Student: A cysteine sits in a loop beside a proline at the binding site of our target, a TusA-related sulfurtransferase. What suits that surface?

The target sequence is: MSPESPEPTEPPDQPEPPVVDARGLRCPLPVIRLAQAAKDLPAGALVEVWATDPAARADVPAWCRMRGHELVATTELDQGTDGAHTAYRVRLGG

The starting minibinder is: GYLEKVAKAKRMVEKAAEKTGDEKVKAFAENFDKLVETSPAARMVVDKVDSFESVEMAAEFIKAIQ

This is the structural model for those sequences.
Amino acid sequence: MSPESPEPTEPPDQPEPPVVDARGLRCPLPVIRLAQAAKDLPAGALVEVWATDPAARADVPAWCRMRGHELVATTELDQGTDGAHTAYRVRLGG
Amino acid sequence: GYLEKVAKAKRMVEKAAEKTGDEKVKAFAENFDKLVETSPAARMVVDKVDSFESVEMAAEFIKAIQ
């Protein structure tokens, strides 16, 4: 009678949204870059843009309203990792 | 003033359509006068007209907001 081999473990699960790095870019470039990334993603997907230009605070929500996307989070990030910036997390509509 | 920005935006959008040949940009240009009165997207193009560093950037922005 031979013992059975153990089954392998599950693969890791790492669902992070794609990040569009638009830090240091002036308006209207953060929205252009965000929209370019969004074209390759299905409805319901998350995408996040990082921006330092204060115009993005108005431009990203306006873009979401016009395209039927949802701005799900706006996060201020300090100097801890890659310098100060704002992260705009968007859920794409259909 | 605002009317001058609208005229500048119209010329830029028309030039962007001509140079890129993009179908969305061409449609936006053809309807621009009506869209300025009815569309937040066209008004955003007017508002941003002085931020476009090239005709190609304007074309990309138009495609982004439609």

Tutor: The structures and outcomes we discuss all come from computation, with nothing measured. The target offers Cys27 and Pro28 in that loop, and helices bearing Leu29, Ile32, Gln36, Asp59, Trp63, Met66 and Arg67. The binder meets them with its third and fourth helices. Every replacement is in the binder, and each design is compared with the parent sequence, the best so far.

Student: What happens with Pro40Leu + Phe52Tyr + Glu60Tyr + Phe61Tyr?

Tutor: It is predicted to bind far worse, with no reliable placement on the target. In the parent, Phe52 and Phe61 rest against target Pro28, and Glu60 hydrogen-bonds to target Gln36. Several contacts are at stake, so no single replacement takes the blame.

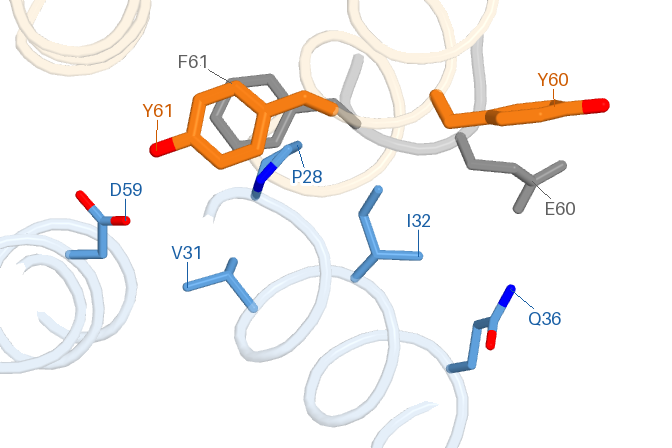
Phe61Tyr and Glu60Tyr near target Pro28, Ile32 and Gln36, with old side chains gray, new ones orange and target residues blue. These views use one predicted model apiece and draw its polar contacts as dashes; the text counts only contacts that most of the models share.

Student: And Phe61Leu alone?

Tutor: The modelled interaction is about unchanged, so the parent stays. Leucine meets target Pro28 and Ile32 as phenylalanine does, suggesting that this nonpolar patch needs no aromatic ring. Binder Met44 loses contact with target Asp59 and Ala62, at little apparent cost.

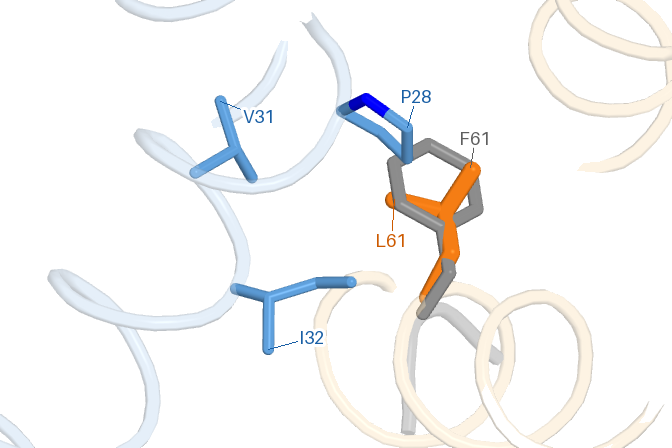
Phe61Leu beside target Pro28, Val31 and Ile32.

Student: What about Met57Phe?

Tutor: That is computed to be highly unfavorable. Met57, in the fourth helix, lies against target Pro28 and Leu29, whereas the variant finds no dependable pose. A rigid ring may not fit where a flexible chain does.

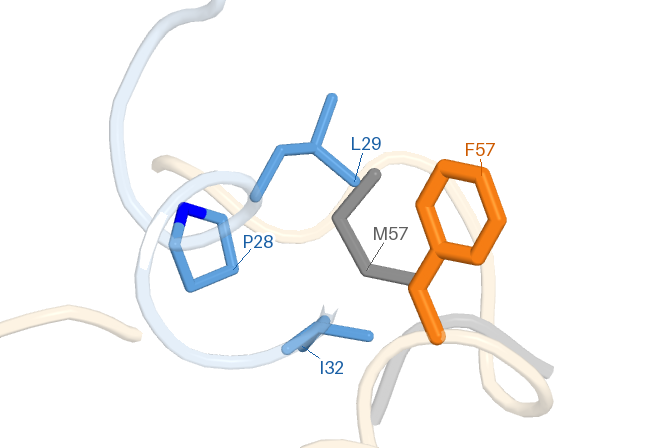
Met57Phe near target Pro28, Leu29 and Ile32.

Student: How does Pro40Lys + Glu60Leu + Ala64Val + Ile65Val fare?

Tutor: The modelled interaction gets much weaker, and the docking becomes uncertain. Leucine cannot supply Glu60's hydrogen bond. Valine also favors helices less than alanine and might disturb position 64, whose backbone bonds to target Trp63 and Arg67. These possibilities cannot be separated here.

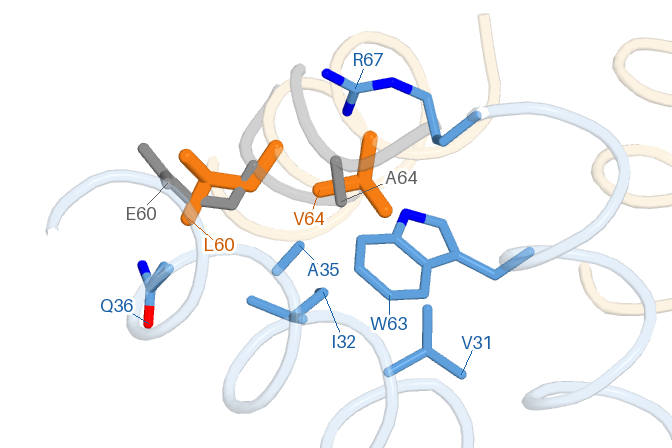
Ala64Val and Glu60Leu near target Ile32, Gln36, Trp63 and Arg67.

Student: What does Ile65Ser do?

Tutor: It is predicted to bind much worse. Ile65, near the binder's end, nestles against target Met66, and with serine no trustworthy complex emerges. A small polar group probably cannot replace that hydrophobic bulk, which may also support the binder's own fold.

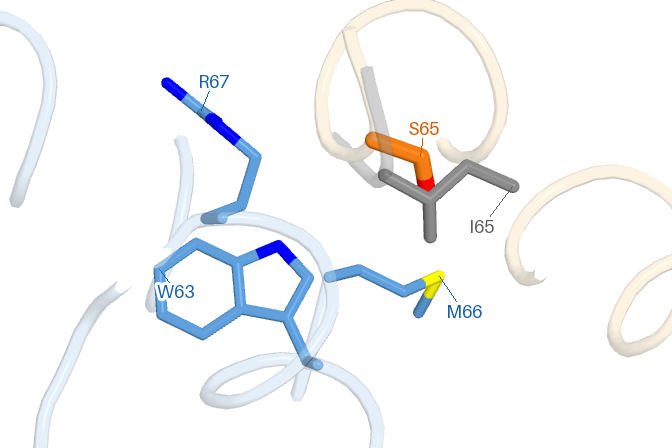
Ile65Ser near target Trp63, Met66 and Arg67.

Student: And Met44Ile + Lys48Leu + Lys63Phe + Ala64Val?

Tutor: The set is computed to be strongly unfavorable, leaving the pose unsettled. Leucine removes the charge behind Lys48's salt bridge to target Asp59. That is a plausible cost, but Met44 and Ala64 also touch the target, and binder Lys63 grazes it.

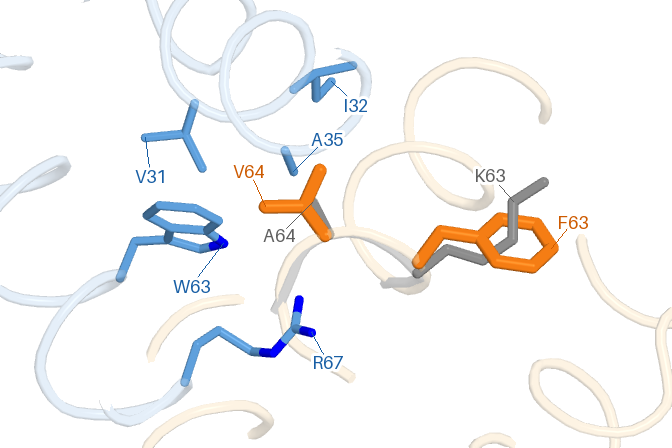
Ala64Val and Lys63Phe, overlaid on the parent's pose, near target Ile32, Trp63 and Arg67.

Student: What about Leu35Asp?

Tutor: The modelled interaction gets stronger, and this becomes the parent sequence. Position 35, in the second helix, has no consistent target contact before or after, and binder Lys48 loses its contact with target Cys27. The contacts do not explain the gain.

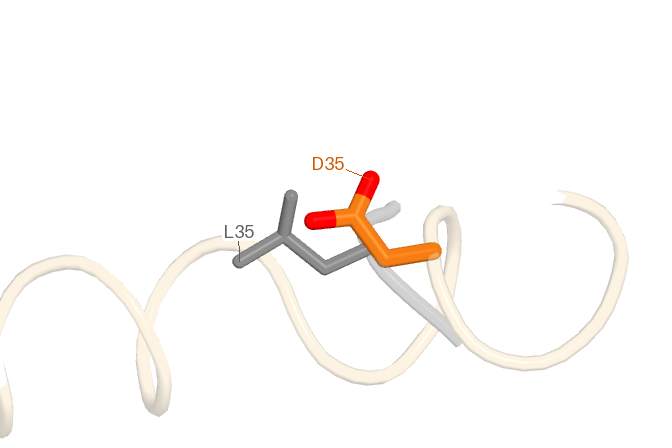
Leu35Asp, with no target residue close enough to draw.

Student: With Asp35 in place, what does Phe61Tyr do?

Tutor: It is predicted to bind about equally well and is not kept. Tyrosine retains target Pro28 and Ile32 but lets go of Val31. Binder Met44 and Ile65 also lose target Asp59 and Met66, respectively. The added hydroxyl seems tolerated without offering anything.

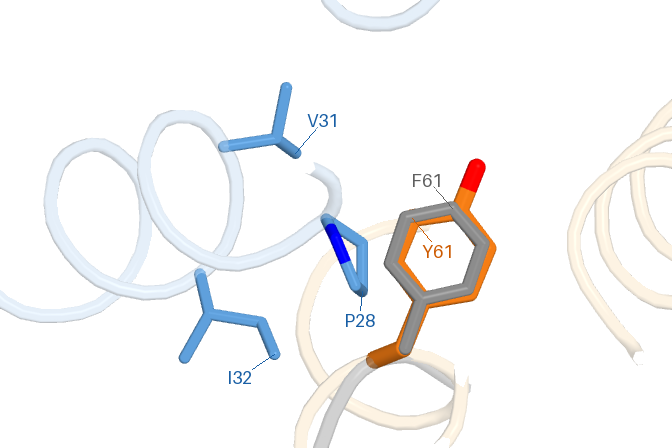
Phe61Tyr beside target Pro28, Val31 and Ile32.

Student: How about Phe52Leu + Glu60Trp + Ala64Leu + Gln66Glu?

Tutor: This is computed to be very unfavorable, with no credible binding arrangement. The parent's Phe52 touches target Pro28, while Glu60 lies against target Ile32. Enlarging positions 60 and 64, a helical turn apart, may crowd that face, though the other replacements could contribute.

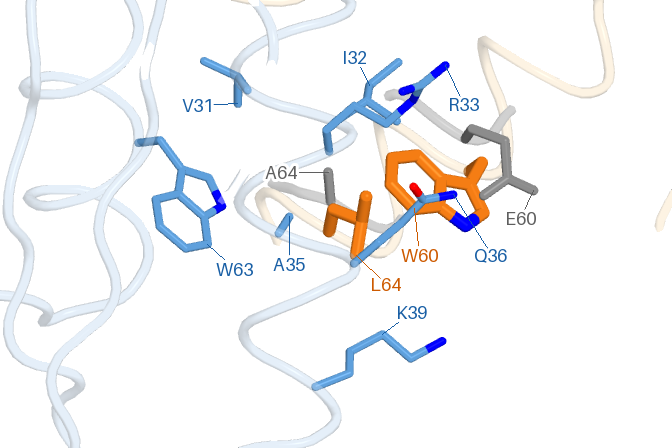
Ala64Leu and Glu60Trp near target Ile32, Ala35, Gln36 and Trp63.

Student: And Glu4Ser + Lys15Glu + Ser51Glu + Met57Gln?

Tutor: The modelled interaction gets weaker. Glu51 keeps target Cys27 and adds a salt bridge to target Arg26, but Gln57 holds only target Pro28, losing Leu29. Positions 4 and 15 have no lasting target contact. Lost hydrophobic contact may outweigh the new charge pair, although neither is isolated.

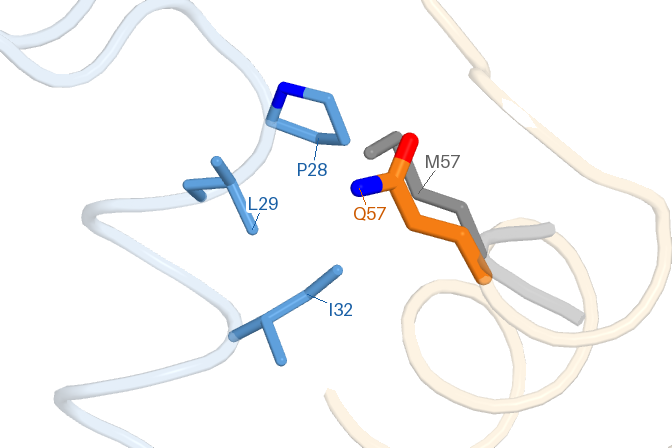
Met57Gln near target Pro28, Leu29 and Ile32.

Student: What follows from Lys48Glu + Glu53Ser + Glu60Asn + Gln66Arg?

Tutor: The design is predicted to bind far worse, and its position on the target is unresolved. The parent pairs Lys48 with target Asp59 and Glu53 with target Arg26. The replacements remove both charge pairings and would put like charges together at Asp59, a likely part of the problem.

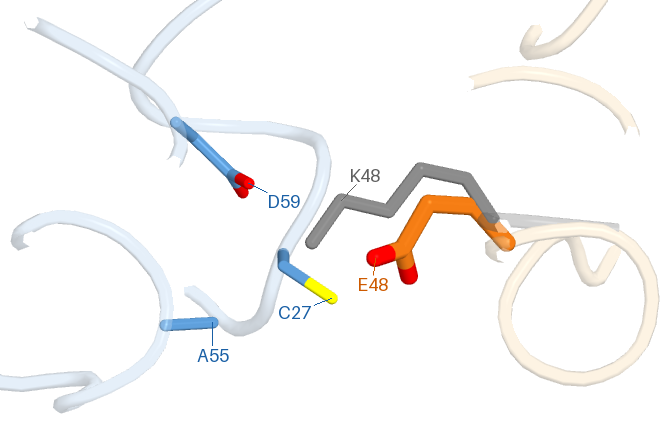
Lys48Glu, overlaid on the parent's pose, near target Cys27, Ala55 and Asp59.

Student: What about Gly1Ser + Glu4Met + Ser51Phe + Phe61Leu?

Tutor: The combination is computed to be favorable, and all of it enters the parent sequence. Phe51 meets target Cys27 as serine did, and binder Lys48 regains that contact. Leu61 keeps target Pro28 and Ile32 but drops Val31, while binder Met44 leaves target Asp59 and Ala62. Positions 1 and 4 make no stable target contact. Since Phe61Leu was neutral earlier, a ring against the cysteine's sulfur is a tempting explanation, but an unproven one.

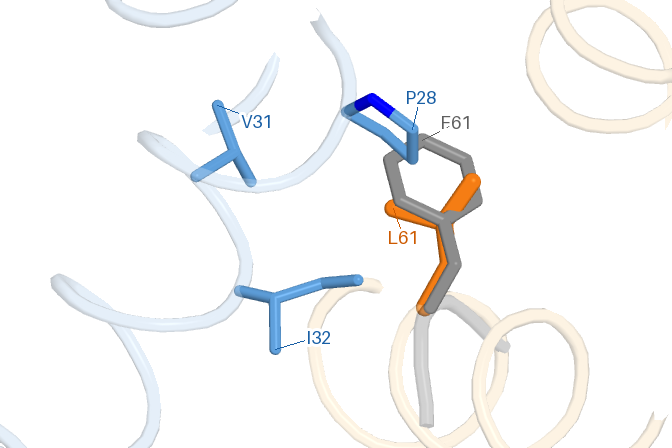
Phe61Leu beside target Pro28, Val31 and Ile32.

Student: How does Met57Ile fare?

Tutor: It is predicted to bind worse. Isoleucine touches target Pro28 but loses Leu29, and binder Glu60's hydrogen bond to target Gln36 disappears. With phenylalanine also faring poorly, methionine's long, unbranched shape seems to matter beyond hydrophobicity.

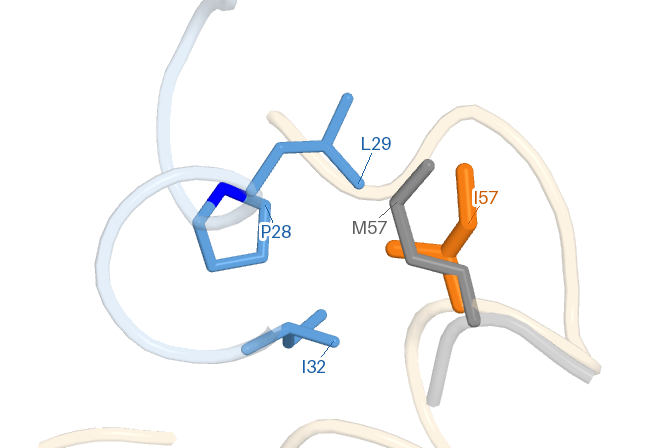
Met57Ile near target Pro28, Leu29 and Ile32.

Student: And Met44Lys + Glu53Gln + Met57Leu + Leu61Phe?

Tutor: The modelled interaction gets far weaker, with no convincing pose. In this parent Met44 lies against target Met66, a nonpolar partner ill suited to lysine's charge, and Met57 spans target Pro28 and Leu29. Either replacement could matter, whereas phenylalanine at 61 has been accommodated before.

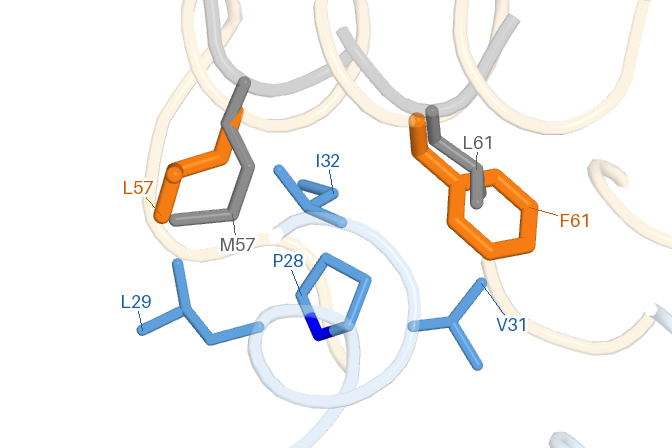
Leu61Phe and Met57Leu near target Pro28, Leu29, Val31 and Ile32.

Student: What does Lys48Asn + Glu60Asp + Leu61Lys + Ala64Ser do?

Tutor: It is computed to be severely unfavorable, and the binder cannot be placed with confidence. Asparagine gives up the salt bridge to target Asp59, aspartate has less reach toward target Gln36, and lysine brings charge to the target's nonpolar Pro28 and Ile32. Any of these might contribute.

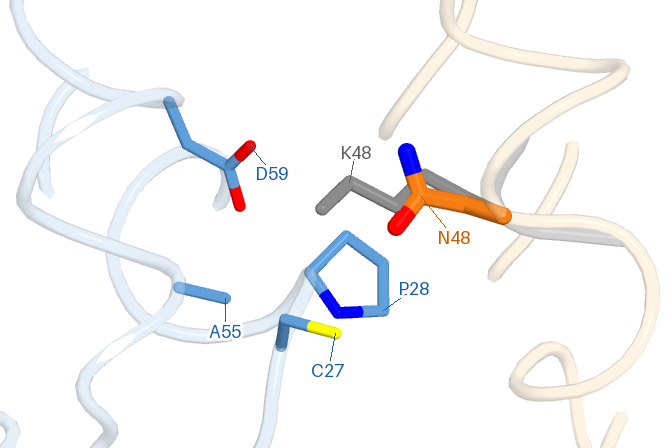
Lys48Asn, overlaid on the parent's pose, near target Cys27, Pro28 and Asp59.

Student: How about Lys24Glu + Glu37Pro + Phe51Ser + Leu61Phe?

Tutor: This design is predicted to bind worse. The restored Ser51 still touches target Cys27, and Phe61 still meets target Pro28 and Ile32. Binder Lys48 loses Cys27, while Met44 regains target Asp59. That fits a benefit from Phe51, but the replacements at 24 and 37, though off the interface, could affect the fold.

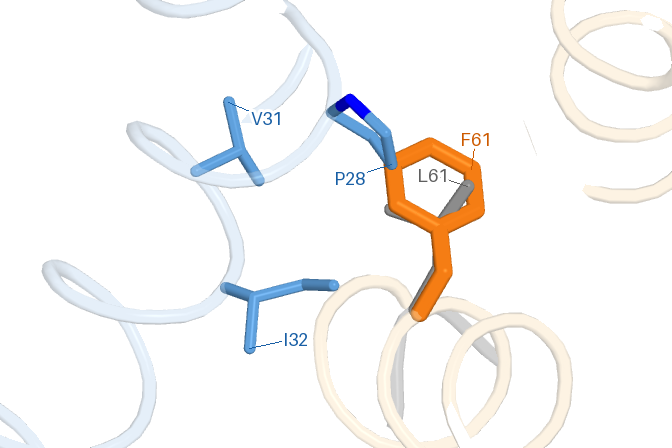
Leu61Phe beside target Pro28, Val31 and Ile32.

Student: And Ala64Leu alone?

Tutor: The modelled interaction gets weaker. Leucine reaches target Ile32, Ala35, Gln36 and Lys39 and keeps the backbone hydrogen bond to Trp63, but loses the one to Arg67. Binder Glu60 also loses target Ile32, and Leu61 loses target Pro28. The added bulk apparently nudges the helix out of place.

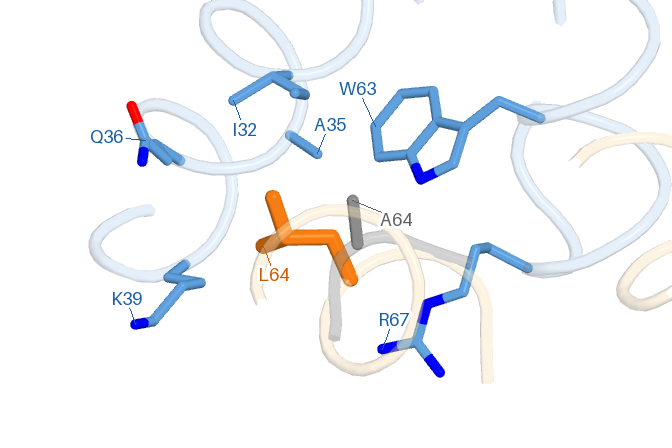
Ala64Leu among target Ile32, Ala35, Gln36, Lys39, Trp63 and Arg67.

Student: Which design comes out best?

Tutor: The one carrying Gly1Ser + Glu4Met + Leu35Asp + Ser51Phe + Phe61Leu. It is predicted to bind far better than the start, with a confidently modelled interface.

Its sequence is: SYLMKVAKAKRMVEKAAEKTGDEKVKAFAENFDKDVETSPAARMVVDKVDFFESVEMAAELIKAIQ

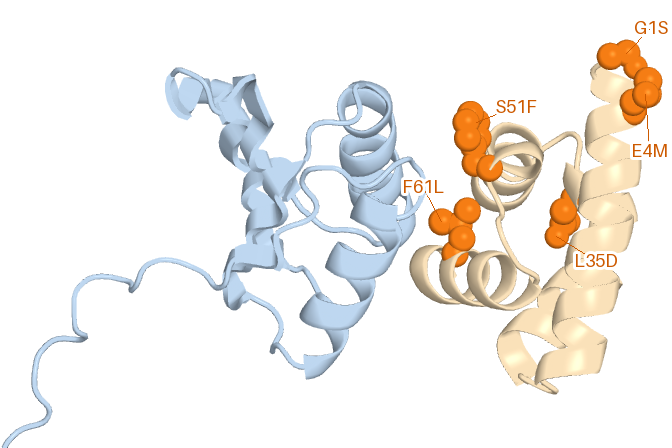
The final complex, with the target pale blue, the binder pale orange and side chains that differ from the start as orange spheres.

Student: So what does this target want from a binder?

Tutor: The predictions favor nonpolar cover for the target's Cys27, Pro28, Leu29 and Ile32. Flexible Met57 fits best among the residues tried there, with Phe52 alongside and perhaps Phe51, while position 61 accepts leucine, phenylalanine or tyrosine. Target Met66 takes hydrophobic Ile65, flanked by binder Pro40 and Met44.

Among polar contacts, they favor keeping positive Lys48 opposite target Asp59 and Glu60 within reach of target Gln36, although neither is varied alone. Small Ala64 lets the backbone bond to target Trp63 and Arg67. Away from the interface, Asp35 helps for unexplained reasons.

They argue against a ring or branched chain at 57, a small polar residue at 65, and bulk at 64, where new contacts come at the expense of existing ones.